Client: The target is a ketosteroid isomerase homolog from Ohtaekwangia: MSTQDETQAINTLIDEYGKALNTADSQSIIDLYSDEGLFFPNHYRTINKHHLISKSGTFLKNNHFSIVFEIKDVVANGEFAFVQSTSTTTVRNLEEEKGVTKTSRDLFVLRKEQNLWKIYRYIFNDMHK

The starting nanobody, numbered sequentially like the target, is: QVQLQESGGGLVQAGGSLRLSCAASGRTDDIIQMGWFRQAPGKEREFVAAVVLFIGSTYYADSVKGRFTISRDNAKNTVFLQMNSLKPEDTAVYYCAGRVPDPDPSSRDTTIYWGKGTQVTVSS

In silico complex, binder last:
């Protein structure tokens, strides 16, 4: 694949991840992760693929979670790629009045497995303006 | 069911600090958010702070931003409220709250479980 084709495939992966999160589609989320993939939530234990299977759908649905990723940089080299993005998330808060929005910056490490890009590591932290 | 037990309340002078704890027991794996509300005498209960447990996001009422911090114990189902720079207007009963999804998998609704509260009194 050309470098432009690789960048397109990576953009598609991030877009599909956002859509899967926004629809609380646990199977789609899990399919986008490498079998050795890890998610690093803020102030929580590291989450592997098996843990995502059991909890993500209900968690996303019942918090009314939504997310928008804005890709800032993509660097691909061989079997690895690095994606920098910002994300805006909305969840319902305990008041139940309306959603609460946060901005974060994200780092994805992607790994190409059998000619398909997978999420190998994903971490984010809060952004202050 | 979920049970929530607060501790750490007490009397403190203005400008001081307190750390509240809330331990969850029972079906704690089902909890998706935990947080704190407070109620002063003659006033309605108001939101203070919350954490979304799976992703770790934290939220604060404007009146406590920069002074209060919600956090959690990595090894336990416990959340903390560190209250710094306390003011007399922070005097209230502080309640721990936990949000749990309804058991119907098609539902987007939740139930909020409440602790019995712990008194915080800030003297001038």
């Amino acid at each position: 694949m050309s470098t432009q084709d690789e960048t397109q495939a990576i953009n598609t992966l991030i877009d599909e991840y956002g859509k899967a999160l926004n629809t609380a589609d646990s199977q789609s989320i899990i399919d986008l992760y490498s079998d050795e993939g890890l998610f690093f939530p803020n102030h929580y234990r590291t989450i592997n693929k098996h843990h995502l299977i059991s909890k993500s759908g209900t968690f996303l649905k019942n918090n009314h979670f939504s997310i928008v990723f804005e890709i800032k940089d993509v660097v691909a080299n061989g079997e690895f790629a690095f994606v920098q993005s910002t994300s805006t998330t909305t969840v319902r808060n305990l008041e139940e009045e309306k959603g609460v929005t946060k901005t974060s910056r994200d780092l994805f490490v992607l790994r190409k497995e059998q000619n398909l890009w997978k999420i190998y590591r994903y971490i984010f932290n809060d952004m202050h303006k | 069911q979920v049970q929530l037990q607060e501790s750490g309340g007490g009397l403190v002078q203005a400008g001081g600090s307190l750390r509240l704890s809330c331990a969850a027991s029972g079906r704690t794996d089902d909890i998706i958010q935990m947080g704190w509300f407070r109620q002063a005498p003659g006033k309605e209960r108001e939101f203070v702070a919350a954490v979304v447990l799976f992703i770790g996001s934290t939220y604060y009422a404007d009146s406590v931003k920069g002074r209060f911090t919600i956090s959690r114990d990595n090894a336990k189902n416990t959340v903390f409220l560190q209250m710094n720079s306390l003011k007399p207007e922070d005097t209230a009963v502080y309640y721990c709250a936990g949000r749990v999804p309804d058991p119907d998998p098609s539902s987007r609704d939740t139930t909020i479980y409440w602790g019995k509260g712990t008194q915080v009194t800030v003297s001038s």

Consultant: All structures and binding effects here are a prediction model's judgments, not measurements.

Client: What happens with nanobody valine 52 to alanine, phenylalanine 54 to tryptophan and isoleucine 55 to valine?

Consultant: All three originally touch target Phe59. Predicted binding is far weaker, with no reliable pose. Reshaping this hydrophobic cluster may spoil its fit.

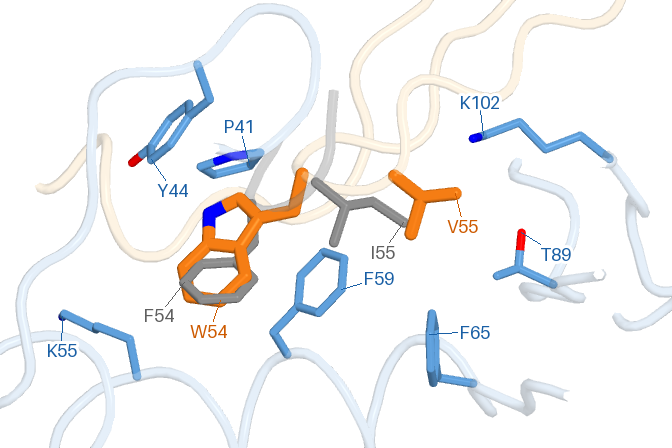
Phenylalanine 54 to tryptophan and isoleucine 55 to valine, old side chains gray and new orange, with target residues including Phe59 and Phe65 blue. These views use one predicted model apiece and draw its polar contacts as dashes; only those that persist from model to model count as bonds in the text.

Client: And leucine 53 to glutamate, serine 57 to phenylalanine and serine 107 to glycine?

Consultant: Leu53 grazes target Phe59, Ser57 grazes Lys102, and Ser107's backbone hydrogen-bonds to Asn62. Predicted binding is improved, making this the best design so far. Phe57 lies against target Thr89, Lys102 and Phe124, plausibly covering surface that serine cannot, while Gly107 keeps the backbone bond.

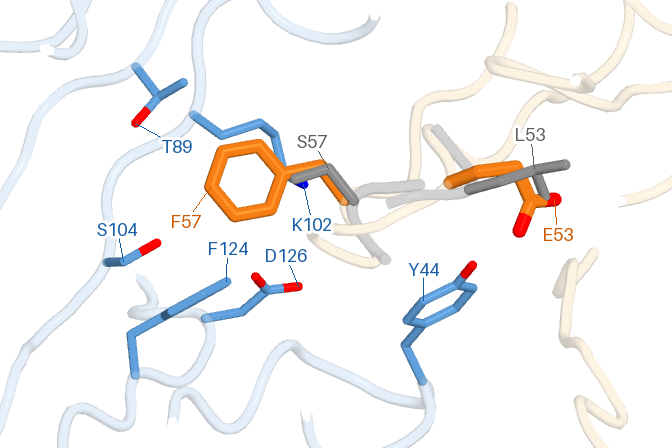
Serine 57 to phenylalanine and leucine 53 to glutamate, near target Tyr44, Thr89 and Lys102.

Client: What about isoleucine 32 to phenylalanine, glycine 35 to proline and valine 52 to phenylalanine?

Consultant: Ile32 contacts target Asn62 and Asn63, Gly35 skims Leu94, and Val52 meets Phe59. The mutant shows a large predicted loss and cannot be placed confidently. The aromatic rings may crowd the interface, or proline may distort its strand.

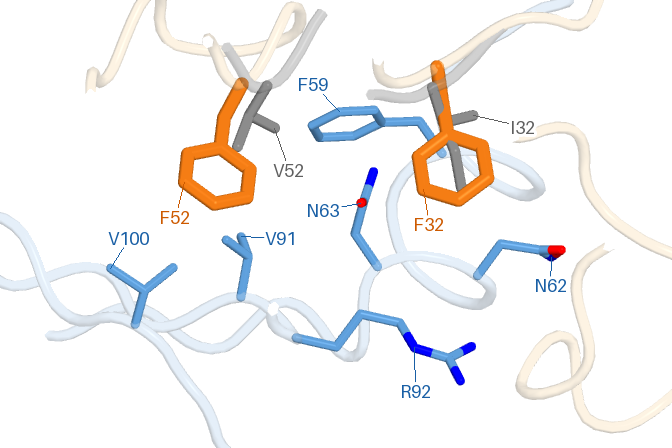
Isoleucine 32 and valine 52 to phenylalanine, overlaid on the earlier pose beside target Phe59 and Asn63.

Client: Aspartate 29 to serine, proline 101 to alanine and isoleucine 112 to leucine?

Consultant: Asp29's backbone bonds to target Lys55, Pro101 rests on target Thr58 and Asn62, and Ile112 brushes Leu94. This is a predicted gain, and the swaps carry forward. Ser29 keeps the bond, Ala101 only grazes Asn62, and Leu112 settles against Leu94, possibly improving hydrophobic packing.

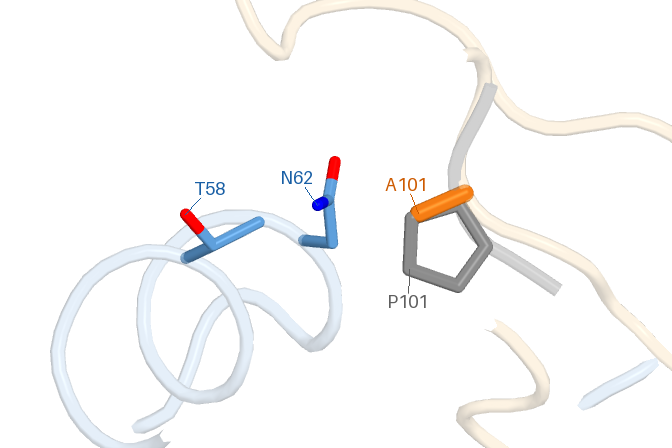
Proline 101 to alanine beside target Thr58 and Asn62.

Client: How about glycine 56 to leucine with arginine 99 to alanine?

Consultant: Gly56 skims target Asn42; Arg99 contacts target Leu94 and bonds to its backbone. Predicted binding is sharply reduced. Leu56 reaches target Asn42 and His43, but Ala99 loses the bond. That loss or a strained loop could be responsible.

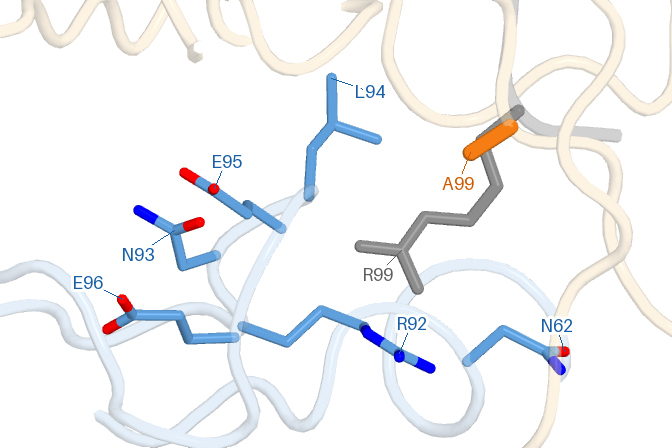
Arginine 99 to alanine near target Leu94 and Glu96.

Client: Phenylalanine 54 to isoleucine, phenylalanine 57 to tryptophan and serine 106 to tyrosine?

Consultant: Phe54 touches target Ile47, Lys55 and Phe59; Phe57 covers target Thr89, Val91 and Val100 through Lys102; Ser106 grazes Lys61. The combination is predicted to be very damaging. Ile54 leaves Ile47, Trp57 leaves Val91 and Val100, and Tyr106 finds no stable partner. The phenylalanines probably fit their patches better.

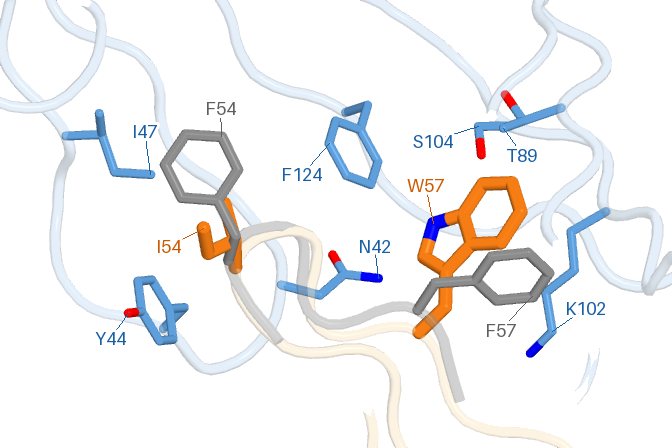
Phenylalanine 57 to tryptophan and phenylalanine 54 to isoleucine, near target Ile47 and Lys102.

Client: Alanine 101 to glycine, glycine 107 to arginine and aspartate 109 to leucine?

Consultant: Each original only brushes target Asn62. Predicted binding is essentially unchanged, so the best design so far stays. The replacements also make little contact, which may explain the tolerance.

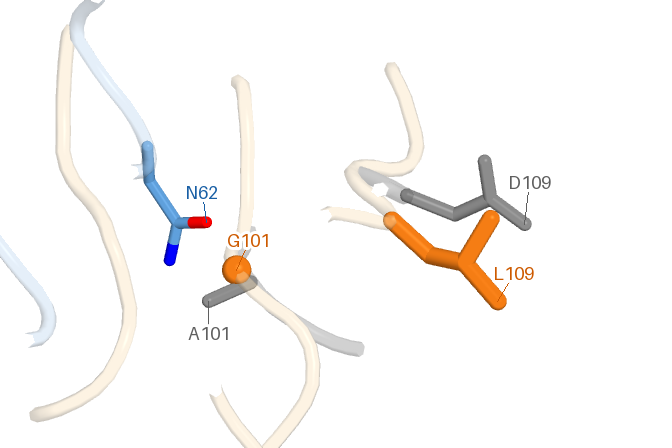
Aspartate 109 to leucine and alanine 101 to glycine beside target Asn62.

Client: What of valine 52 to methionine with arginine 108 to tyrosine?

Consultant: Val52 sits against target Phe59, and Arg108 skims Asn62. A large predicted loss follows. Met52 extends to target Asn63 and Val91, and Tyr108 meets His64, but nanobody Ile32 and Phe57 shed contacts. Methionine's length may displace its neighbors.

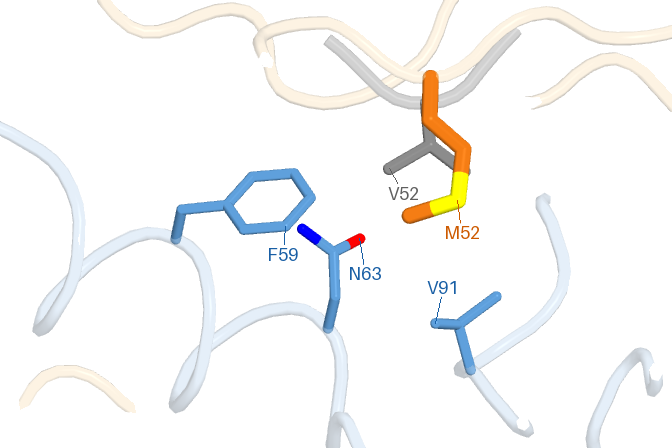
Valine 52 to methionine among target Phe59, Asn63 and Val91.

Client: Alanine 101 to asparagine and aspartate 102 to asparagine?

Consultant: Ala101 grazes target Asn62, while Asp102 has no lasting contact. Predicted binding is stronger, and both swaps are kept. Asn101 hydrogen-bonds to target Thr58 and Asn62, suggesting an amide suits this polar helix face. Asn102 remains unengaged, though removing its charge could contribute.

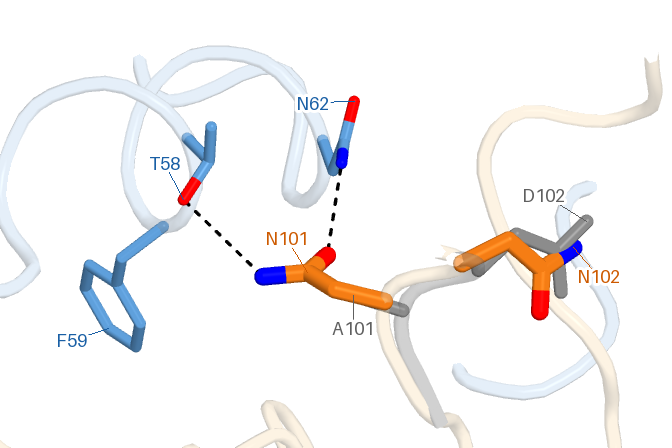
Alanine 101 and aspartate 102 to asparagine, near target Thr58 and Asn62.

Client: Isoleucine 55 to leucine, tyrosine 59 to phenylalanine and asparagine 101 to aspartate?

Consultant: Ile55 nestles among target Phe39, Phe59 and Phe65, Tyr59 bonds to target Leu94's backbone, and Asn101 holds the helix. These swaps are predicted to diminish binding greatly, leaving no dependable pose. Altered branching or lost hydrogen-bond donors could explain it.

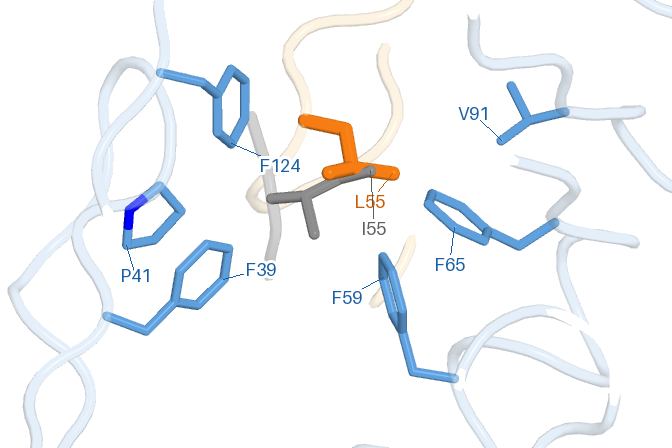
Isoleucine 55 to leucine among target Phe39, Phe59 and Phe65.

Client: And isoleucine 32 to valine, phenylalanine 54 to leucine and asparagine 101 to proline?

Consultant: Ile32 and Phe54 both press on target Phe59, near Asn101's helix bonds. Predicted binding is much weaker. Val32 hardly reaches the target, Leu54 trades target Leu52 for Tyr44, and Pro101 touches the helix without bonding. Both packing and polar losses probably matter.

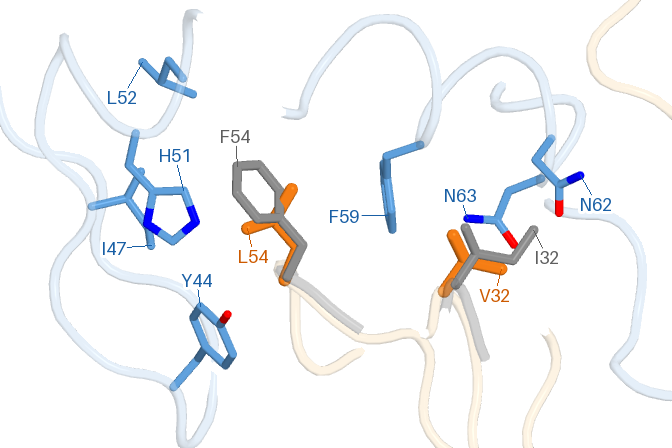
Phenylalanine 54 to leucine and isoleucine 32 to valine, near target Ile47, Phe59 and Asn63.

Client: Isoleucine 55 to valine, tyrosine 59 to threonine and aspartate 109 to serine?

Consultant: Besides its aromatic contacts, Ile55 pairs backbones with target Asn42. Tyr59 touches target Asn93, Leu94 and Val100, and Asp109 skims Asn62. The predicted loss is large. Val55 retains only target Phe65, Thr59 only Val100, and Ser109 nothing steady, suggesting the smaller side chains fall short.

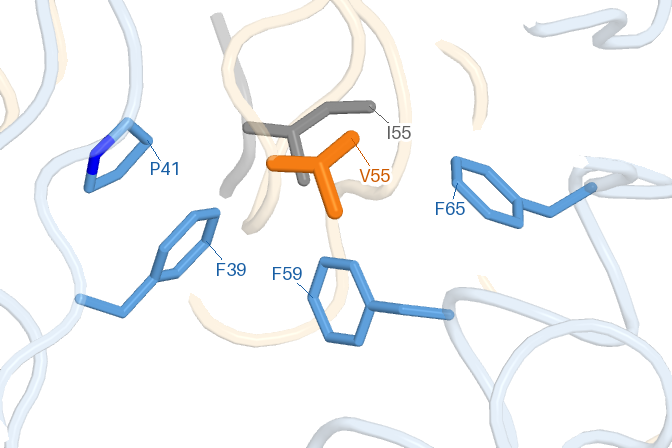
Isoleucine 55 to valine near target Phe39, Phe59 and Phe65.

Client: Glycine 35 to aspartate, phenylalanine 57 to tyrosine and asparagine 101 to serine?

Consultant: Gly35 brushes target Leu94, Phe57 covers the target's strands, and Asn101 bonds to its helix. Predicted binding is greatly reduced. Without a trustworthy pose, contacts cannot say why, though burying a charge or hydroxyl may be costly.

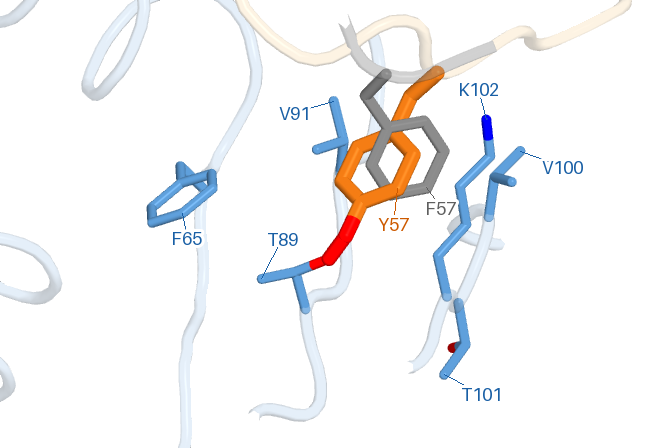
Phenylalanine 57 to tyrosine near target Phe65, Thr89 and Val91.

Client: Serine 29 to asparagine, phenylalanine 57 to tyrosine and arginine 99 to proline?

Consultant: Ser29 grazes target Lys55, Phe57 lies on the strands, and Arg99 now forms a salt bridge with target Glu96. This mutant is predicted to be highly damaging, and its placement is uncertain. Proline cannot make that bridge, but the other swaps may share the blame.

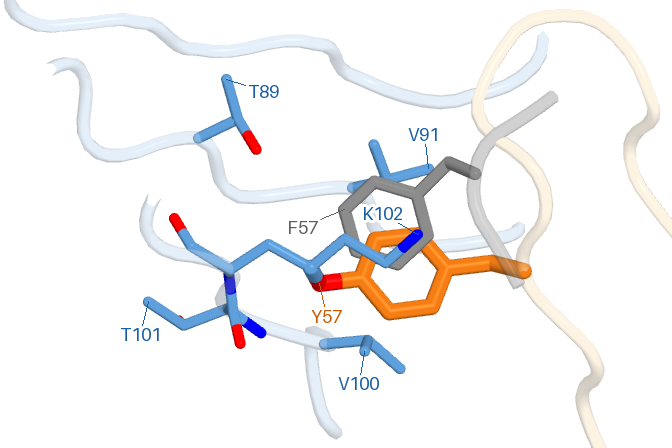
Phenylalanine 57 to tyrosine beside target Val91, Val100 and Lys102.

Client: Phenylalanine 54 to tyrosine, phenylalanine 57 to isoleucine and arginine 99 to glutamate?

Consultant: Phe54 meets target Ile47, Leu52 and Phe59, Phe57 the strands, and Arg99 target Leu94 and Glu96. Predicted binding is far weaker, with no convincing pose. Glutamate may repel Glu96, and both hydrophobic patches may fit worse.

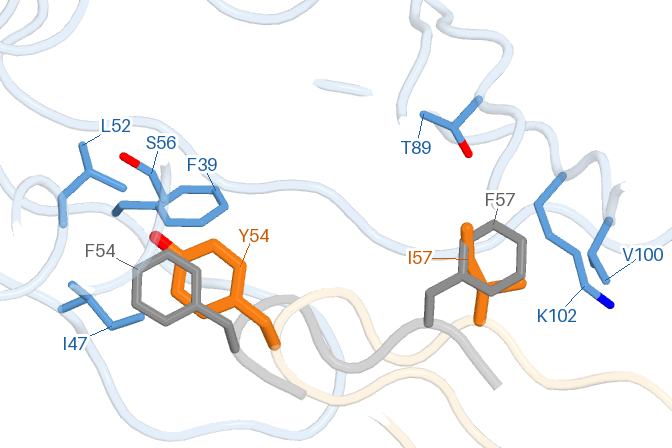
Phenylalanine 54 to tyrosine and phenylalanine 57 to isoleucine, near target Ile47, Leu52 and Val100.

Client: Methionine 34 to leucine with threonine 110 to glutamine?

Consultant: Met34 skims target Leu94; Thr110 touches target Asn62 and hydrogen-bonds to Glu96. The pair is predicted to diminish binding substantially. Leu34 still skims Leu94, but Gln110 loses both partners, perhaps because it is too long.

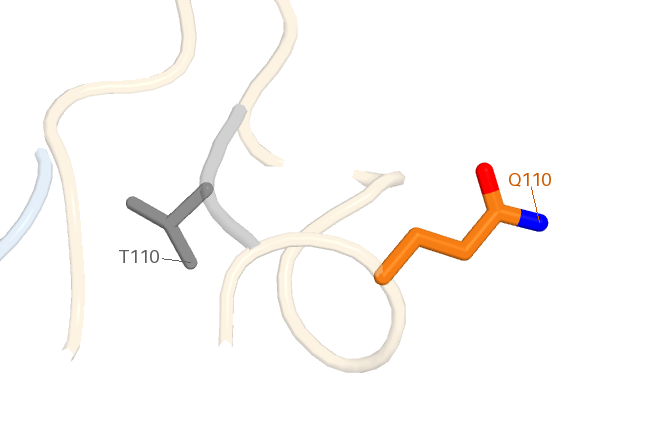
Threonine 110 to glutamine, with the old nanobody overlaid on the new pose and no target residue close enough to draw.

Client: Which design is best overall, and what does this target want?

Consultant: The mutant that introduces Asn101 and Asn102 leads, with predicted binding far stronger than at the start. It also carries Ser29, Glu53, Phe57, Gly107 and Leu112: QVQLQESGGGLVQAGGSLRLSCAASGRTSDIIQMGWFRQAPGKEREFVAAVVEFIGFTYYADSVKGRFTISRDNAKNTVFLQMNSLKPEDTAVYYCAGRVNNPDPSGRDTTLYWGKGTQVTVSS

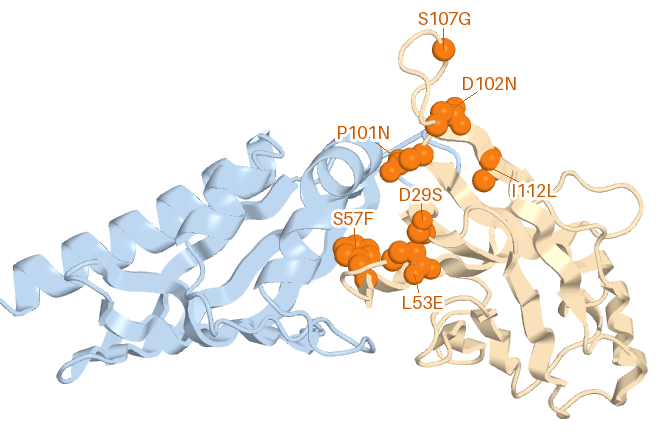
The final complex, target pale blue and nanobody pale orange, with changed side chains as orange spheres.

Consultant: The predictions favor closely fitted hydrophobic side chains: nanobody Ile32, Val52, Phe54 and Ile55 around target Phe59, Phe57 across the strands, and Phe37 and Leu112 against target Leu94. Around these they favor polar partners: nanobody Gln33 for target Asn63, Tyr59 for Leu94's backbone, Asn101 for target Thr58 and Asn62, and Arg99 and Thr110 for Glu96.

They disfavor mutants that resize the hydrophobic cluster, add hydroxyls to its rings or remove Arg99, while peripheral nanobody positions 107 and 109 appear more forgiving. Because every mutant combines swaps, each single-position preference remains an inference.